The starting design is a 70-residue minibinder set against the polyisoprenoid-binding protein YceI from Chitinophagaceae.

Target: MKAVFTAIVLLTGFFTLNAQQYKPVDEQSEVKFTIKNFGINTNGTLNGLKGTIKFDPANLSASSFNVTVDVNTINTGVDGRDNHLRREEYFDVAKYPLIRFVSSSIEKNGNSYIAKGNLTIKAVTKSISIPFTVNRSADEIIFSGEFNINRKDFGVGGSSAVMGSNVDVSLKVSAVKE

Starting binder: MSVRERVKRQLREELEANPKLTEEERRQLLEAFDYAVDSGNTAALTNPKNPIVQRNRALLRRMAAIVLAQ

The predicted pose of the binder on its target:
Amino acid sequence: MKAVFTAIVLLTGFFTLNAQQYKPVDEQSEVKFTIKNFGINTNGTLNGLKGTIKFDPANLSASSFNVTVDVNTINTGVDGRDNHLRREEYFDVAKYPLIRFVSSSIEKNGNSYIAKGNLTIKAVTKSISIPFTVNRSADEIIFSGEFNINRKDFGVGGSSAVMGSNVDVSLKVSAVKE
Amino acid sequence: MSVRERVKRQLREELEANPKLTEEERRQLLEAFDYAVDSGNTAALTNPKNPIVQRNRALLRRMAAIVLAQ
């Protein structure tokens, strides 16, 4: 009796350690942001998406995200504004070229999911929750999610007359099986 | 030195000499001018919903006019 229970627990443990691994496809993905300034919005994109995605809806305990984007690629459609955002006072891209998200848990939430984890911008790491949906095909998986931050919480500039503090982020991450 | 850089320097000196500005207000106004010069975008300088604009309307309108004249 005890040996049967022990074997069942061990087999269950092995199944929870395995989830399908995916590689992000940067050119098919989108990381969009909107900087809000008292009703005036600045829209932009980030590229250079890299990392490791493990996702299995039947095994969320083994699922994880560890992804980066390259802040040097920041693009708001105006070169002068992009250079302003790269300055030491803002993203300081010479010292901090990457934004990273590392999940701590992935949970089901009705017909969607929530990725809880740590977002690192510059020298600051903050816990966030990213609600997301998944669209799967035979060869590809697409994660779609949204979150918001206050850029000042990460030391991305101070109070500004021209650049609001609230930033909405919209994600579409295309990935392929490895 | 370009005409643009001379105008920017003169404005910076004027802001630094203004005793009615706090250090934080001066910093934000200098950033606003640099942003507007760099981007060519003056919309934020005249936004009536922004408290910095409300407190500094005449100065920011003048900054916007300087940028647009370039």
């Amino acid at each position: 009796m005890k040996a049967v229970f022990t074997a069942i627990v061990l087999l269950t443990g092995f199944f929870t350690l395995n989830a399908q691994q995916y590689k992000p496809v940067d050119e098919q993905s989108e990381v969009k942001f909107t900087i809000k300034n008292f009703g005036i919005n600045t829209n932009g994109t980030l590229n250079g998406l890299k990392g490791t995605i493990k996702f299995d809806p039947a095994n969320l305990s083994a699922s994880s995200f560890n992804v980066t984007v390259d802040v040097n690629t920041i693009n708001t459609g105006v070169d002068g504004r992009d250079n302003h955002l790269r300055r030491e006072e803002y993203f300081d891209v010479a010292k901090y070229p990457l934004i990273r998200f590392v999940s701590s848990s992935i949970e089901k939430n009705g017909n969607s999911y929530i990725a809880k984890g740590n977002l690192t911008i510059k020298a600051v790491t903050k816990s966030i929750s990213i609600p997301f949906t998944v669209n799967r095909s035979a060869d590809e998986i697409i994660f779609s999610g949204e979150f918001n931050i206050n850029r000042k919480d990460f030391g991305v500039g101070g109070s500004s007359a021209v650049m609001g503090s609230n930033v909405d982020v919209s994600l579409k991450v295309s990935a392929v099986k490895e | 030195m370009s005409v643009r850089e001379r105008v920017k320097r003169q404005l910076r000196e004027e802001l630094e000499a203004n005793p009615k500005l706090t250090e934080e207000e001066r910093r934000q106004l200098l950033e606003a001018f640099d942003y507007a010069v760099d981007s060519g975008n003056t919309a934020a300088l005249t936004n009536p919903k922004n408290p910095i604009v409300q407190r500094n309307r005449a100065l920011l309108r003048r900054m916007a006019a300087i940028v647009l004249a370039q």

The binder's second helix lies along the target's G80, R81, H84, R87 and Y90 and reaches its S159–M163 loop. The binder's following loop and the start of its third helix meet the target's N37, F38, I40 and A161. All structures and binding changes here come from a computational model, not from measurement. Replacements are always in the binder, and each round is compared with the parent, the best design so far.

## Round 1

What does A43E+A44P do in the loop after the second helix?

The pair ranks far lower. A43 only grazes the target's I40, and A44 rests against its V162. The variant cannot be placed with confidence, so its contacts are unknown, and either replacement could be responsible.

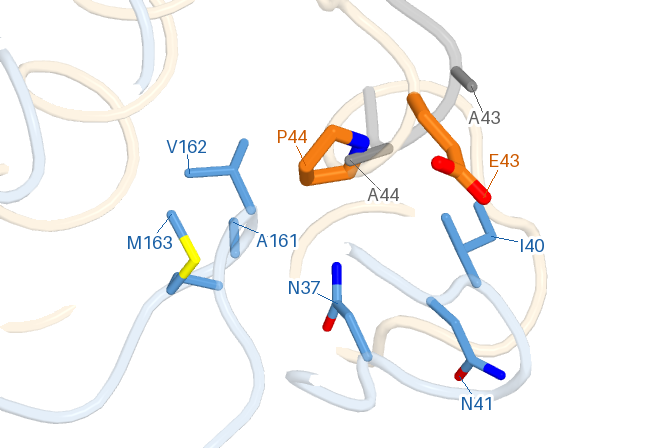
A43E+A44P laid onto the parent's pose near target I40 and V162, with old side chains gray, new ones orange and target residues blue. Each close-up shows one of several predicted models, with close polar atoms joined by dashes; the description keeps to bonds found in a majority of the models.

## Round 2

How does D38N+A43E fare?

It is predicted to weaken binding, and no reliable pose emerges. The binder's D38 lies against the target's G80 and forms a salt bridge with its R87. Asparagine lacks the charge for that bridge, but A43E is again present and may share the blame.

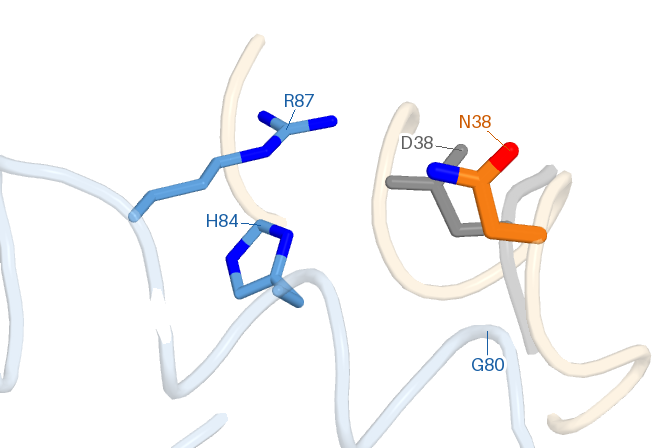
D38N overlaid on the parent's pose beside target G80, H84 and R87.

## Round 3

What follows from Y35L+N47W?

This design is much less likely to bind, by the model, and its placement is uncertain. Y35 hydrogen-bonds to the target's R81 and nestles among R81, H84, V162 and M163. N47 hydrogen-bonds to the target backbone at N37 and F38. Leucine probably fills less of the first site, while tryptophan may crowd the second.

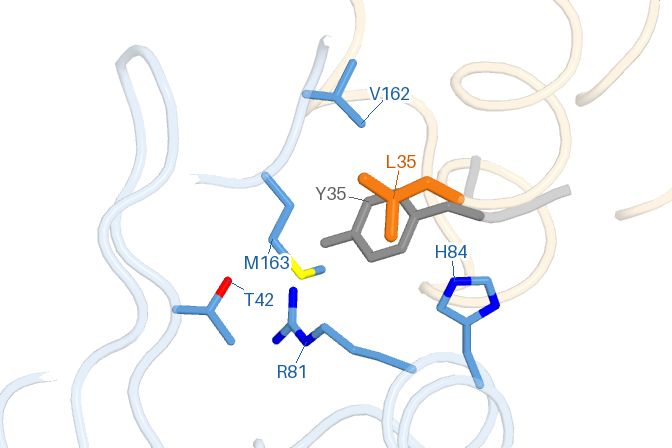
Y35L among target R81, H84, V162 and M163.

## Round 4

Where does K8I+A44P rank?

It ranks higher and becomes the parent. Position 8, in the first helix, has no lasting target contact either way. P44 keeps alanine's contact with the target's V162 and adds I40, plausibly a good nonpolar fit. The pose shifts: the binder's E31 leaves the target's Y90 for closer contact with S160–V162, and Y35 loses its hydrogen bond to R81. Neither replacement is tested alone, but proline is evidently tolerated, which casts suspicion on A43E in round 1.

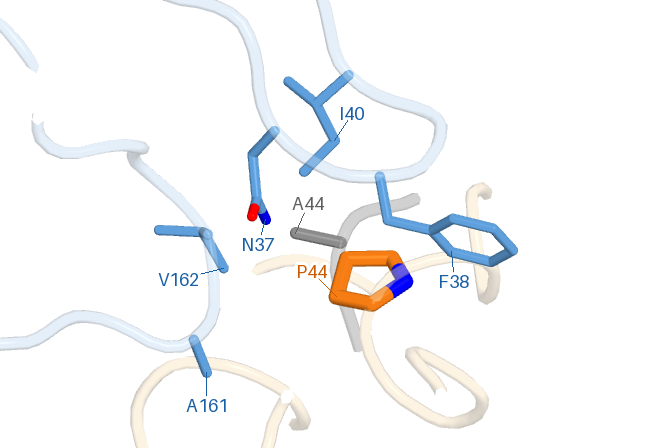
A44P next to target I40 and V162.

## Round 5

What happens with A43E+I66V?

The model predicts much weaker binding and finds no dependable pose. A43 now sits against the target's F38 and G39, while I66 has no steady contact. All the designs carrying A43E have ranked lower, suggesting that a long, charged side chain fits poorly here.

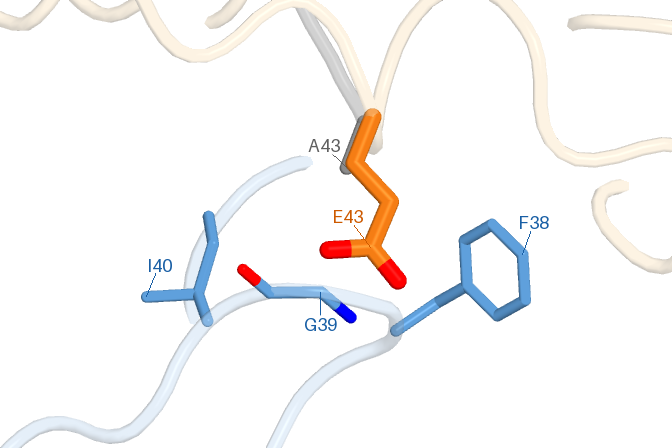
A43E superimposed on the parent's pose near target F38, G39 and I40.

## Round 6

How does E31D+P48E compare?

It is predicted to be helpful, and both replacements are carried forward. E31 reached the target's S160–V162; in a shifted pose, the shorter D31 hydrogen-bonds to H84 and Y90 instead. The binder's D34 gains a salt bridge with the target's R87, while E48 gives up proline's contact with F38. Better polar pairing along the second helix may outweigh that loss, though the replacements are not separated.

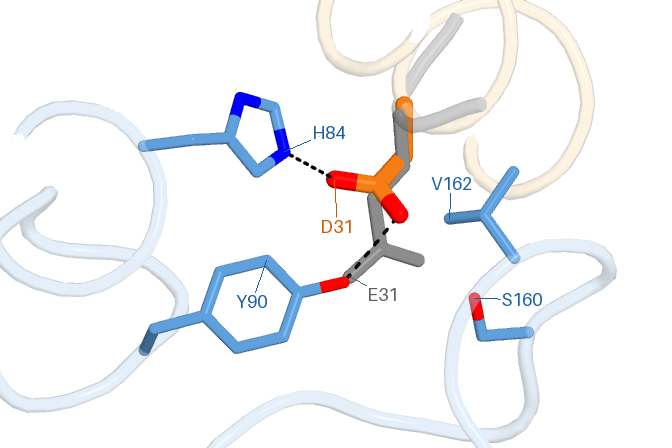
E31D with target H84, Y90, S160 and V162, the old binder laid onto the new pose.

## Round 7

What does R27P+Y35T do in the second helix?

The variant ranks far below the parent, with no trustworthy pose. R27 touches the target's G158 and hydrogen-bonds to the backbone of S159. Proline cannot donate that bond and tends to disrupt helices. Threonine, like leucine earlier, may be too small to span the surface Y35 covers.

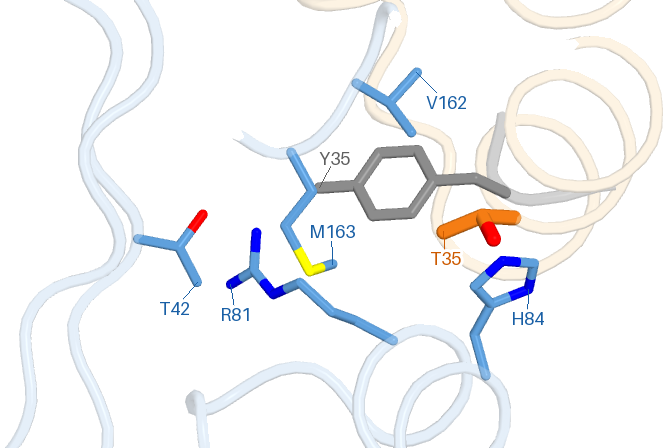
Y35T laid onto the parent's pose among target R81, H84, V162 and M163.

## Round 8

What is the effect of K49R+V53K?

It is predicted to be very harmful. K49 leans on the target's F38, and V53 just brushes its A161. Arginine keeps the charge at 49, while lysine brings a new one near the target's loop. With no credible pose for the variant, these contacts do not explain so large a drop.

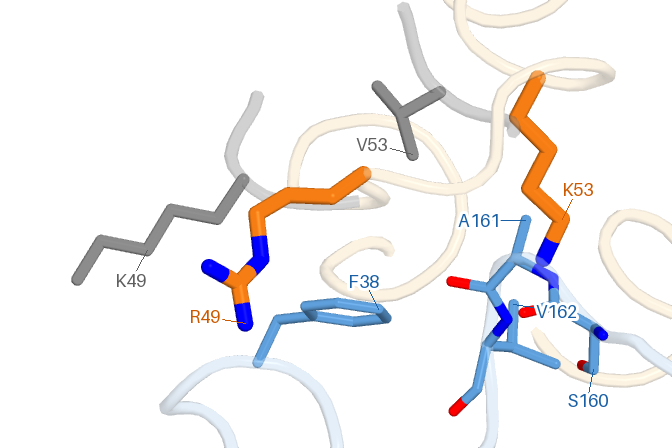
K49R+V53K overlaid on the parent's pose near target F38 and A161.

## Round 9

How does the model judge D31A+D34Q?

Binding becomes far less likely, by the model, and the pose is unresolved. Alanine cannot make D31's hydrogen bonds to the target's H84 and Y90, and neutral glutamine cannot keep D34's salt bridge with R87. Losing these acids together probably loosens the helix's hold.

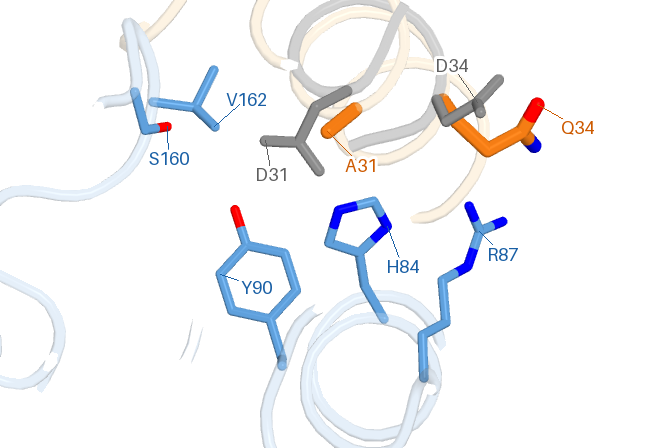
D31A+D34Q placed on the parent's pose beside target H84, R87 and Y90.

## Round 10

What comes of S39E+I52K?

These replacements are predicted to weaken binding sharply, leaving no clear pose. S39 sits against the target's R81, and I52 against S159–A161. Glutamate might seem a natural partner for arginine, but it needs more room than serine, and lysine puts a charge where a nonpolar side chain fitted. Either could be the cause.

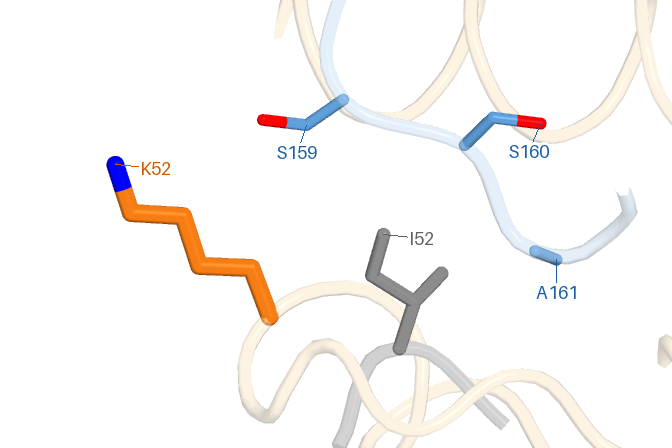
I52K superimposed on the parent's pose against target S159, S160 and A161.

## Round 11

Where does D38K+N50H land?

It ranks much lower and cannot be reliably positioned. D38 now hydrogen-bonds to the target's H84 as well as pairing with R87, which would likely repel lysine. N50 touches the target's F38 and hydrogen-bonds to the backbone of S160 and A161, a geometry that histidine may not reproduce.

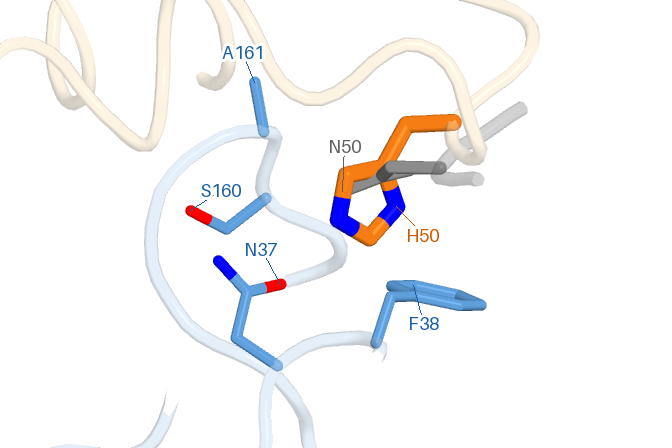
N50H laid onto the parent's pose near target F38, S160 and A161.

## Round 12

What about D38W+P51F?

The prediction is far weaker binding, without a settled pose. Tryptophan removes D38's charge and adds bulk beside the target's G80. P51 starts the third helix against the target's F38; phenylalanine could in principle stack there, but may not fit the space.

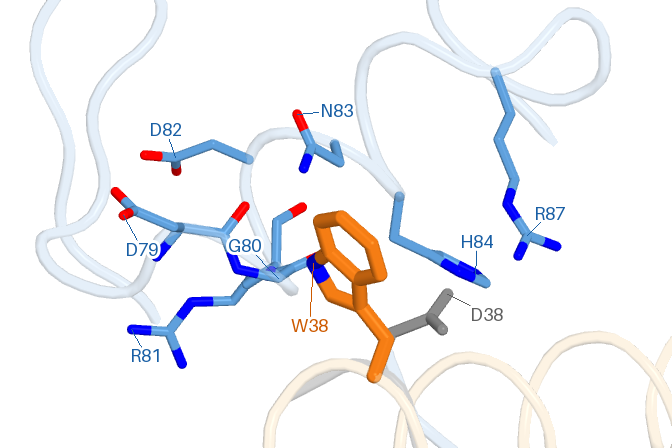
D38W overlaid on the parent's pose near target G80, H84 and R87.

## Round 13

How does D31S+P44H turn out?

By the model, it is far less likely to bind, and its pose is in doubt. Serine is uncharged and may be too short to link the target's H84 and Y90. Histidine brings a larger, polar ring to P44's contact with the target's V162, where alanine and proline are both accommodated.

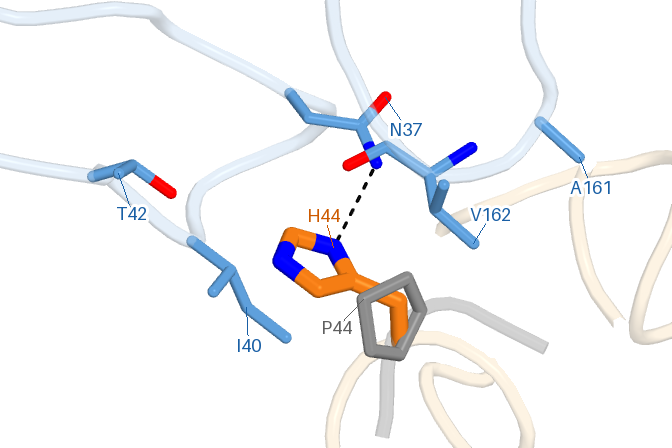
P44H beside target I40, A161 and V162.

## Round 14

What does N41S+Q54R bring?

It is predicted to strengthen binding and takes over as parent. The binder's loop residue 41 only skims the target's R81 before and after, and position 54, in the third helix, has no steady contact in either form. The binder's L60 newly touches the target's A161, but the contacts do little to explain the gain.

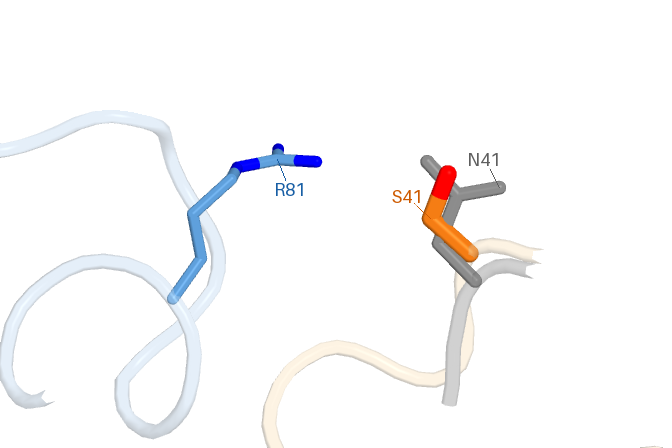
N41S near target R81.

## Round 15

How does D31E+D38N rank?

It falls far below the parent. E31 keeps the hydrogen bonds to the target's H84 and Y90 and adds S160, staying near the like-charged E89. N38, however, loses the bond to H84 and the salt bridge with R87, and hardly reaches G80. The binder's N50, I52 and L60 also lose contacts with the target's S159–A161. Since earlier parents tolerate E31, losing the acid at 38 is the likelier cause.

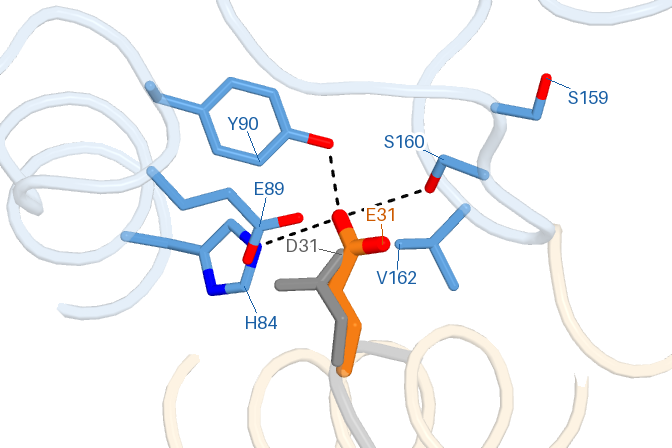
D31E among target H84, E89, Y90 and S160.

## What the target asks of a binder

The best design comes from round 14 and carries K8I+E31D+N41S+A44P+P48E+Q54R. It ranks far higher than the start, and its predicted interface is confident.

Final binder: MSVRERVIRQLREELEANPKLTEEERRQLLDAFDYAVDSGSTAPLTNEKNPIVRRNRALLRRMAAIVLAQ

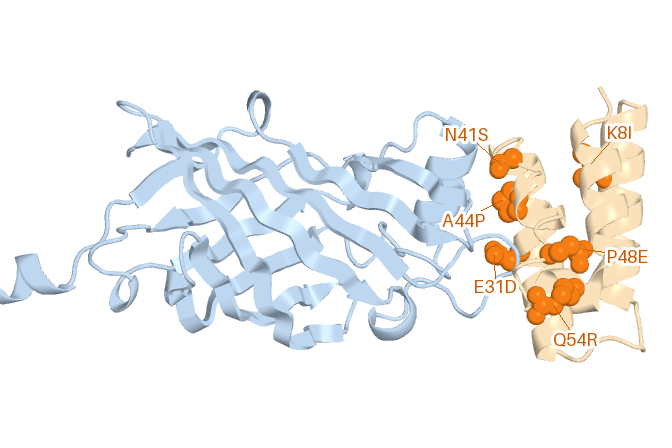
The final complex, with the target pale blue, the binder pale orange and side chains that differ from the start shown as orange spheres.

The predictions favor an acidic face on the second helix: D31 for the target's H84 and Y90, D34 for R87, and D38 for H84 and R87. Beside them, aromatic Y35 covers the target's R81, H84, V162 and M163, while R27 pairs with E89 and bonds to the backbone of S159.

Further along, they favor small side chains at binder positions 39 and 43, and a compact nonpolar one, such as proline, at 44. N47 and N50 supply amides that bond to the target's backbone, K49 and P51 lie against its F38, and nonpolar I52 and L60 meet its A161.

The model disfavors designs that remove the acid at 31 or 38, shrink Y35, put glutamate at 43, or add bulk or charge at the close contacts of positions 44, 47 and 50–52. Because every round changes two residues, these preferences remain inferences from paired replacements.